The surface this nanobody covered was a helix, the loops at either end of it and part of a second helix, all on an acylphosphatase from Verrucomicrobiota. It offered an exposed tyrosine, a basic lysine and arginine close by, and a cluster of acidic side chains farther along.

The target sequence: MTAKNVLYSGRVQGVGFRYSTKRIASGFDVTGWIKNLPDGRVELLAQALEADELEAFLEDIQQSSLSSHIRQREVNAIAAQPNLRGFSILRD

The starting nanobody: QVQLQESGGGSVQAGGSLRLSCVASGSVSSISAFDWYRQAPGKQRELVAGILRDGDTAYGDFVKGRFTISRDNAKNTVYLQMDSLKPEDTAVYYCAAVIQRYRKGERTYWGHGTQVTVSS

Computed backbone of the complex, before any changes:
């Protein structure tokens, strides 16, 4: 089980970023969540059983139509989060 | 393998309403999301609304509660109810159907578009 926290900066709120990420996630065996931050960034927590599955998911986000909205991303390895099921959009 | 046909576009005065429809045919059981996009002359195509298979929805910030997306799975149809229309909503509106395949990337099918014109 491997997990990452990713912070996206740019024109990432109000453009369907969280929705599109959840749509992409349905094509992978990933769990986690995505939410808007008060500072205008988007925060993703994603975990998968295998590291290459997680990396494939993150790469698909970067190669999607969302790429034109991303000015910067910050990727941090984190401890696996217990009791996550599915992939959710958090609404604050 | 998916064909999409939009309808319901037209001309309306500011403050009016339109309801767009999009009927999907072909390999429709694989559709994981329906989206509405719009494109005005000289502007980039932008997401208006989307609906996932599980019912989660999204709207562009410019919608500000004026539009509602819904789907009728029995008819393979997605709708966009557009209320309180403004001249800046004038655009070609495109239906999109997204097929999700495990680790093979997304496949997006596009309709031909329907014109929405809002006069002041």

Residues are numbered sequentially along each chain, without an antibody numbering scheme. Every structure and binding outcome here came from a prediction model, and none was measured.

At the start, the binder's CDR1 and CDR2 loops gathered around the target's Y19, K22 and R23, while CDR3 stretched from R23 across G27 and F28 to E53. Each candidate was made from the best design so far, the working design, and compared with it.

The first candidate changed I to G at position 51 and L to I at position 52, in CDR2. I51 had made a backbone hydrogen bond to the target's Y19, and L52 had rested against Y19, K22 and R23. Predicted binding suffered. G51 kept the backbone bond, but I52 no longer reached K22. Despite new hydrogen bonds from the framework, the binder also lost D54's salt bridge to K22 and Y102's hold on E53. Either mutation could have shifted the loop.

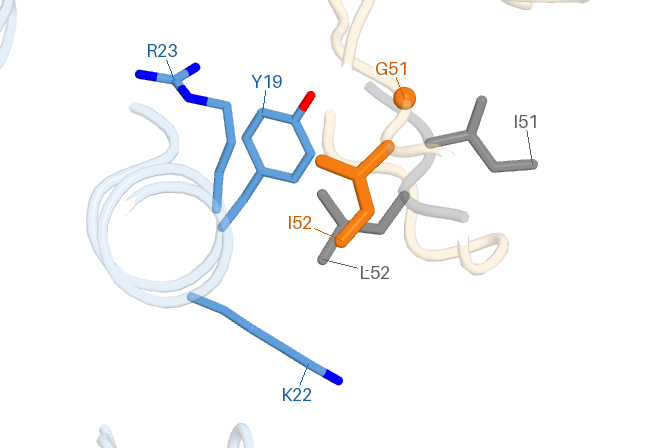
L to I at 52 and I to G at 51 beside target Y19, K22 and R23, with old side chains gray, new ones orange and target residues blue. The close-ups each come from a single predicted structure, whose polar contacts are dashed; the text follows the consensus of the predictions, so the two can differ.

Next came S to N at position 32 in CDR1, with Y to R at position 102 in CDR3. S32 had only grazed the target's R23, while Y102 had lain against F28 and E53 and hydrogen-bonded to D29 and E53. According to the model, the pair likely had little effect on binding, and it was not kept. N32 hydrogen-bonded to S26 and the R23 backbone, and R102 formed salt bridges with D29 and E53 and a hydrogen bond to the G27 backbone. These polar gains may have offset the loss of the ring's packing.

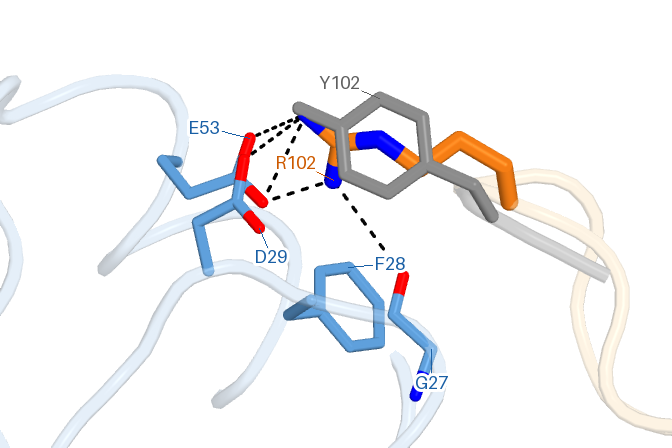
Y to R at 102, with target G27, F28, D29 and E53.

The binder was then altered by F to T at position 34 and Q to R at position 100. F34 had hardly met the target's Y19, and Q100, in CDR3, had touched S26 and G27 and hydrogen-bonded to the R23 backbone. The predicted grip tightened, and this became the working design. T34 stayed on the margin, while R100 lay along I24 and G27 and formed a salt bridge with the target's D60. A long, positive side chain reaching a previously unused acid is a plausible explanation, though the two mutations were never separated.

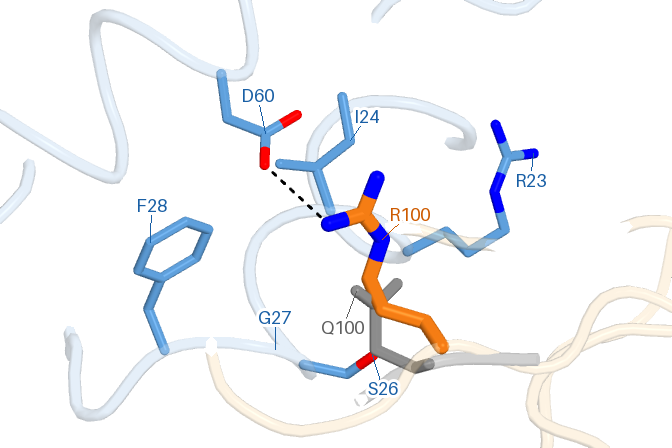
Q to R at 100, with target R23, I24, G27 and D60.

Another candidate changed Y to I at position 102, where the tyrosine now leaned on the target's F28 and E53 and hydrogen-bonded to E53. This mutant was expected to bind less avidly than the working design. I102 touched only G27. Tyrosine and arginine can both reach far and donate a hydrogen bond to an acid, and the shorter, nonpolar isoleucine probably lacked what this spot needed.

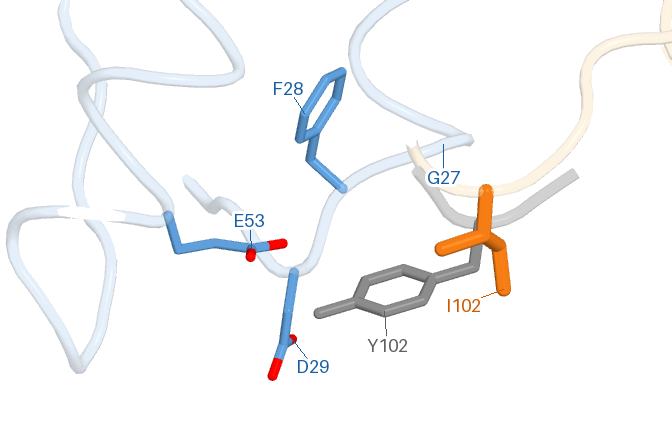
Y to I at 102, with target G27, F28 and E53.

Back in CDR2, L to Q at position 52 replaced the leucine nestled among the target's Y19, K22 and R23. Binding declined in the prediction. Q52 still met Y19 and R23 and added a hydrogen bond to the Y19 backbone, but lost K22. Lysine and arginine have greasy stems beneath their charged tips, and leucine may have fitted those better than an amide did.

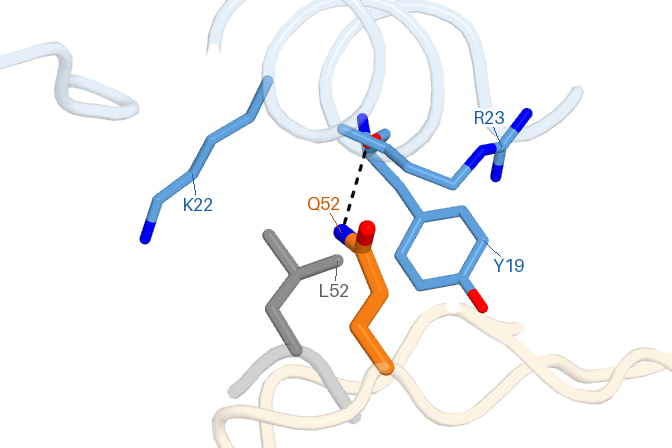
L to Q at 52, with target Y19, K22 and R23.

G to S at position 50 was paired with D to N at position 56, both in CDR2. G50 had just brushed the target's Y19, and D56 had lain against K22 in a salt bridge. The model indicated that binding was likely much diminished. It could not place the binder with confidence, so there were no new contacts to read. Crowding near Y19, the lost negative charge, or both could have been responsible.

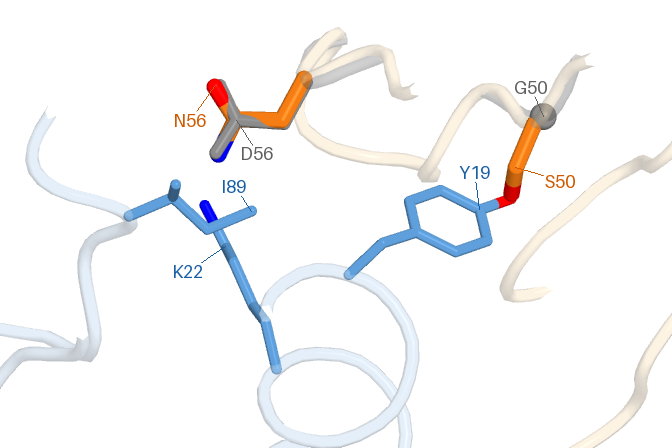
D to N at 56 and G to S at 50, laid onto the working design's pose near target Y19 and K22.

E to R at position 106 reversed the charge of a CDR3 residue that had formed a salt bridge with the target's R23. The modelled grip loosened drastically, and no reliable pose emerged. The likely cause was that an attraction had become a repulsion between arginines.

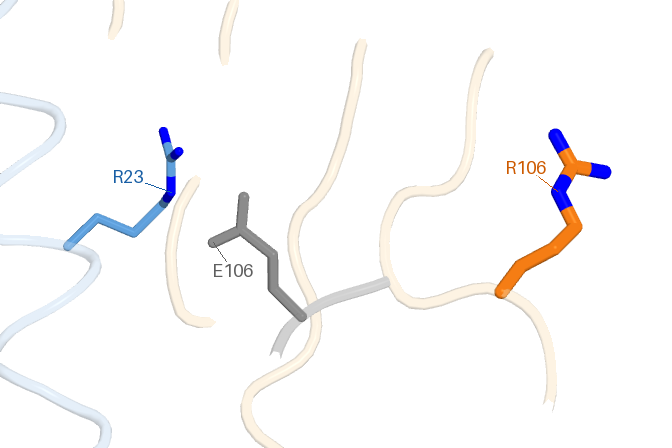
E to R at 106, laid onto the working design's pose beside target R23.

The following candidate combined S to R at position 32 with D to F at position 56. S32 had been skimming the target's S26, and D56 had paired with K22. The mutant was predicted to hold the target less well than the working design. R32 remained peripheral, while F56 spread over Y19, K22 and I89. The binder's D54 also lost its salt bridge to K22, and CDR3 gave up some packing. The ring's new contacts apparently did not make up for these losses, although R32 may have shared the blame.

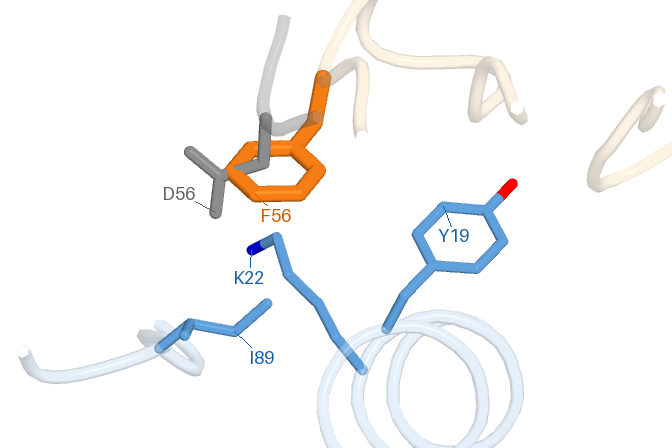
D to F at 56, with target Y19, K22 and I89.

E to Q at position 106 kept the shape of the glutamate paired with the target's R23 but removed its charge. Computed binding suffered badly. Q106 still touched R23 and hydrogen-bonded to it, but the binder's R100 left I24 and D60 for S26. A neutral hydrogen bond seemed a poor substitute for the salt bridge, which may also have held CDR3 in position.

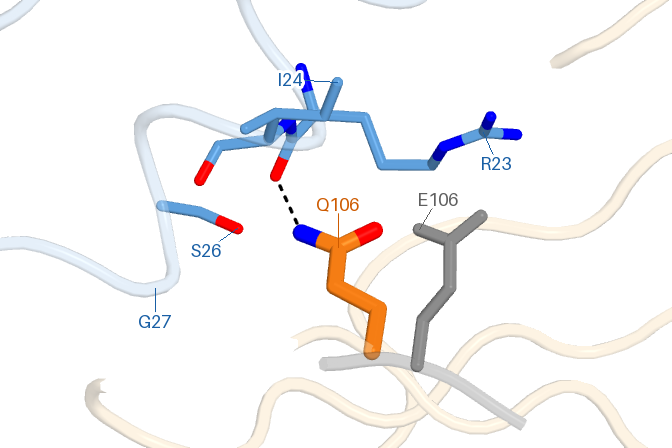
E to Q at 106, with target R23, I24, S26 and G27.

G to Y at position 50 put a large ring where glycine had made only glancing contact with the target's Y19. From what the model showed, this likely weakened binding severely, leaving no trustworthy pose. Glycine's value here was probably the room it left for Y19, or a backbone shape that other residues adopt less easily.

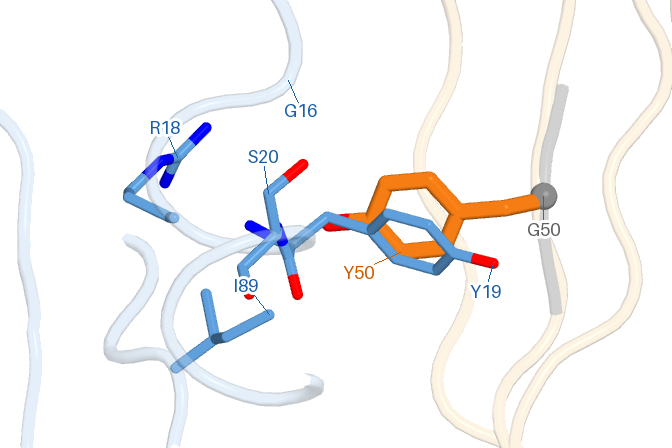
G to Y at 50, laid onto the working design's pose near target G16, R18, Y19 and S20.

The binder next received G to V at position 50, at the edge of the target's Y19, and D to N at position 56, which had been paired with K22. Its predicted hold was far looser, and again the model found no convincing placement. This fitted a lack of space at position 50, but as with serine, the effect could not be separated from that of neutralizing D56.

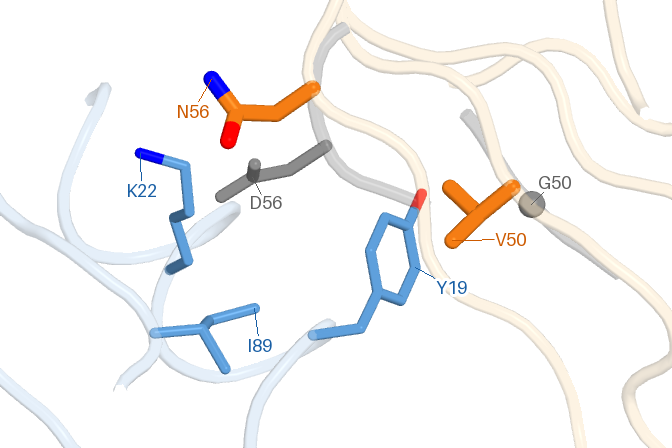
D to N at 56 and G to V at 50, with target Y19, K22 and I89.

A to S at position 33 added a hydroxyl to a CDR1 alanine that had sat against the target's R23. This mutant was expected to bind more avidly, and it became the working design. S33 hydrogen-bonded to R23, and the binder's S32 and E106 both settled against the same arginine. Serine apparently gave R23 another polar partner while staying small enough to fit.

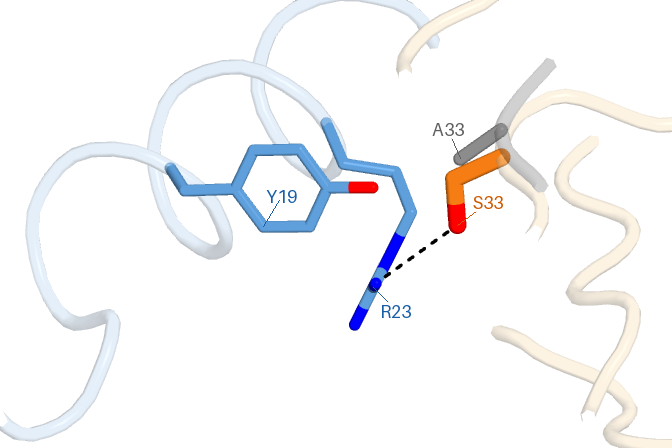
A to S at 33, with target Y19 and R23.

In CDR3, Y to F at position 102 came with E to S at position 106. Y102 had engaged the target's F28 and E53, and E106 had lain against R23 in a salt bridge. Predicted binding fell sharply. F102 found no lasting contact, S106 moved to G27 and made a backbone hydrogen bond there, and the binder's R100 lost I24 and D60. The loop seemed to have slipped. Earlier results made the missing charge at 106 a strong suspect, though the missing hydroxyl could have contributed.

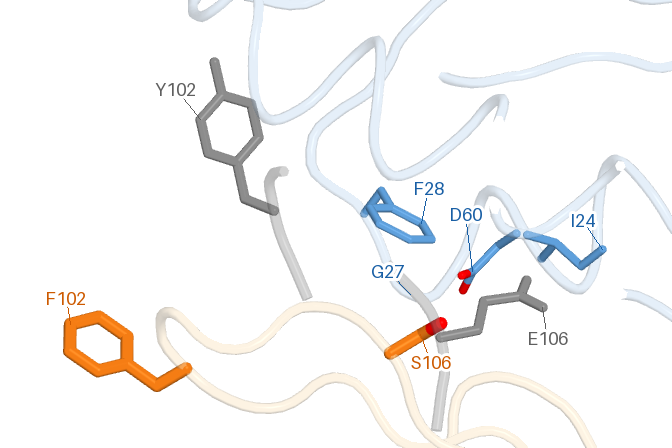
E to S at 106 and Y to F at 102, with the old binder laid onto the new pose near target I24, G27, F28 and D60.

D to E at position 35 lengthened a CDR1 acid that had touched and hydrogen-bonded to the target's Y19 while forming a salt bridge with R23. The model suggested that this likely diminished binding. E35 made all the same contacts, so they did not explain the result. The extra length may have been awkward to accommodate.

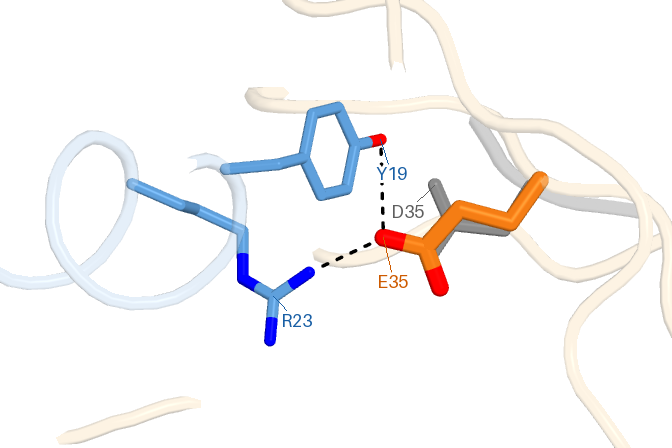
D to E at 35, with target Y19 and R23.

Then came S to G at position 32 and L to F at position 52. S32 had rested on the target's R23, and L52 on Y19, K22 and R23. The computed grip was greatly loosened. F52 kept leucine's partners, but G32 lost steady contact, and the binder's S33 lost its hydrogen bond to R23, while E106 no longer lay against that arginine. A bulkier ring or a more flexible CDR1 could each have disturbed the fit around R23.

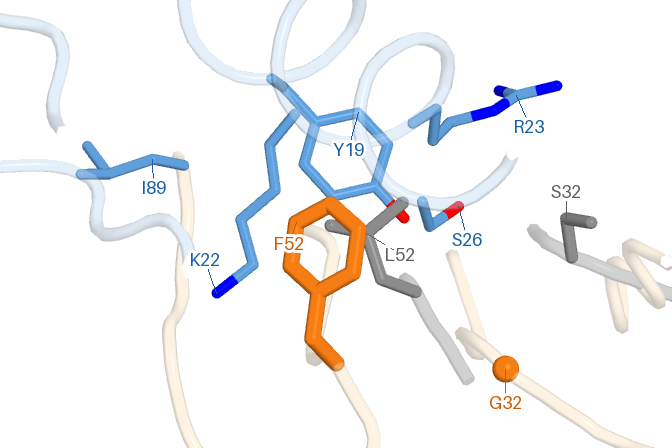
L to F at 52 and S to G at 32, with target Y19, K22, R23 and S26.

V to Y at position 98 was combined with R to Q at position 100, restoring the original glutamine. V98 had touched the target's R23, and R100 had run past I24 and G27 to D60. The mutant was predicted to bind less avidly than the working design. Both new residues leaned on R23, the D60 salt bridge disappeared, and the binder's S32 and S33 lost their contacts with R23. Crowding there may have mattered as well as the lost charge, and a new backbone bond from framework D61 to the target's G14 did not compensate.

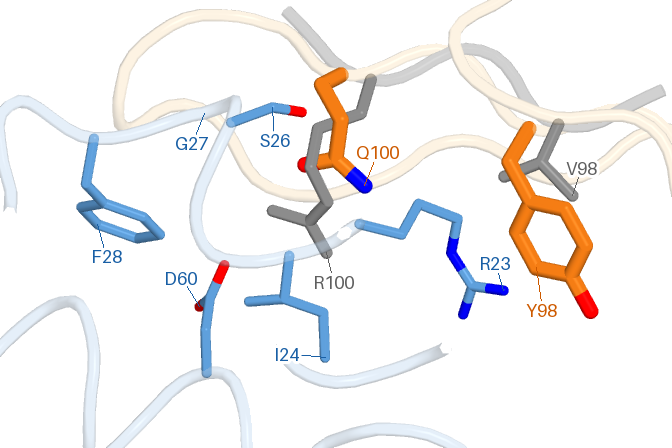
R to Q at 100 and V to Y at 98, with target R23, I24, G27 and D60.

A further candidate changed A to F at position 58 in CDR2 and R to L at position 100. A58 had touched the target's Y19, and R100 had contacted I24, G27 and D60. Predicted binding was essentially unaffected, and the working design stayed. F58 covered V15 and G16 as well as Y19, while L100 turned to R23 and gave up the salt bridge. The added packing may have balanced that loss, but neither mutation was tested alone.

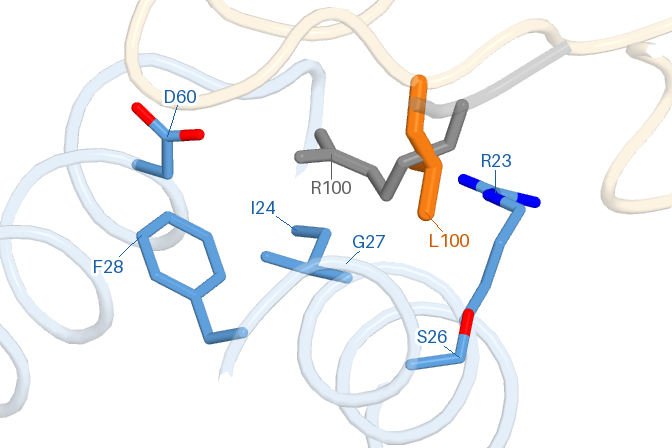
R to L at 100, with target R23, I24, G27 and D60.

The best design overall carried A to S at position 33, F to T at position 34 and Q to R at position 100. It had a confidently modelled interface and was predicted to bind far better than the starting nanobody.

Its sequence: QVQLQESGGGSVQAGGSLRLSCVASGSVSSISSTDWYRQAPGKQRELVAGILRDGDTAYGDFVKGRFTISRDNAKNTVYLQMDSLKPEDTAVYYCAAVIRRYRKGERTYWGHGTQVTVSS

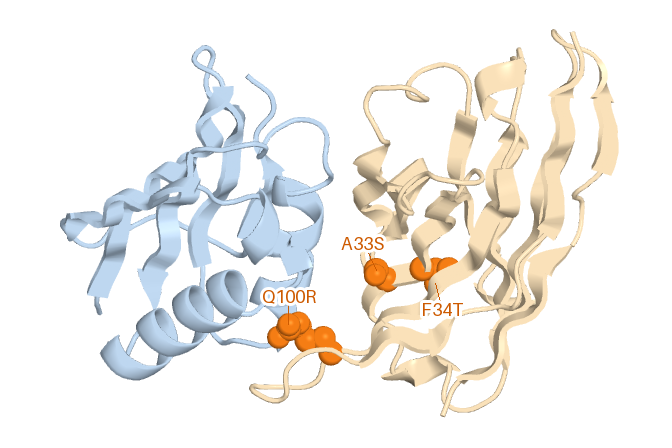
The whole final complex, with the target pale blue, the binder pale orange and side chains that differ from the start as orange spheres.

Above all, the predictions favored surrounding the target's R23 with well-fitted partners: glutamate at binder position 106, aspartate rather than glutamate at 35, and a small hydroxyl at 33. Around Y19 and K22, the preferred design kept glycine at 50, leucine at 52 and aspartates at 54 and 56, although the evidence for those acids came only from combined mutations.

Toward the target's acidic side, the predictions favored long hydrogen-bond donors. Tyrosine at 102 and the unchanged arginine at 103 engaged F28 and E53, and arginine at 102 was tolerated in one pairing. Arginine at 100 reached D60, though leucine did about as well when accompanied by phenylalanine at 58.

The changes to avoid, by these predictions, were removing or reversing the charge at 106, filling the space at 50, and putting a purely nonpolar side chain at 102. Extra bulk at 52 or 98, close to R23, was also suspect.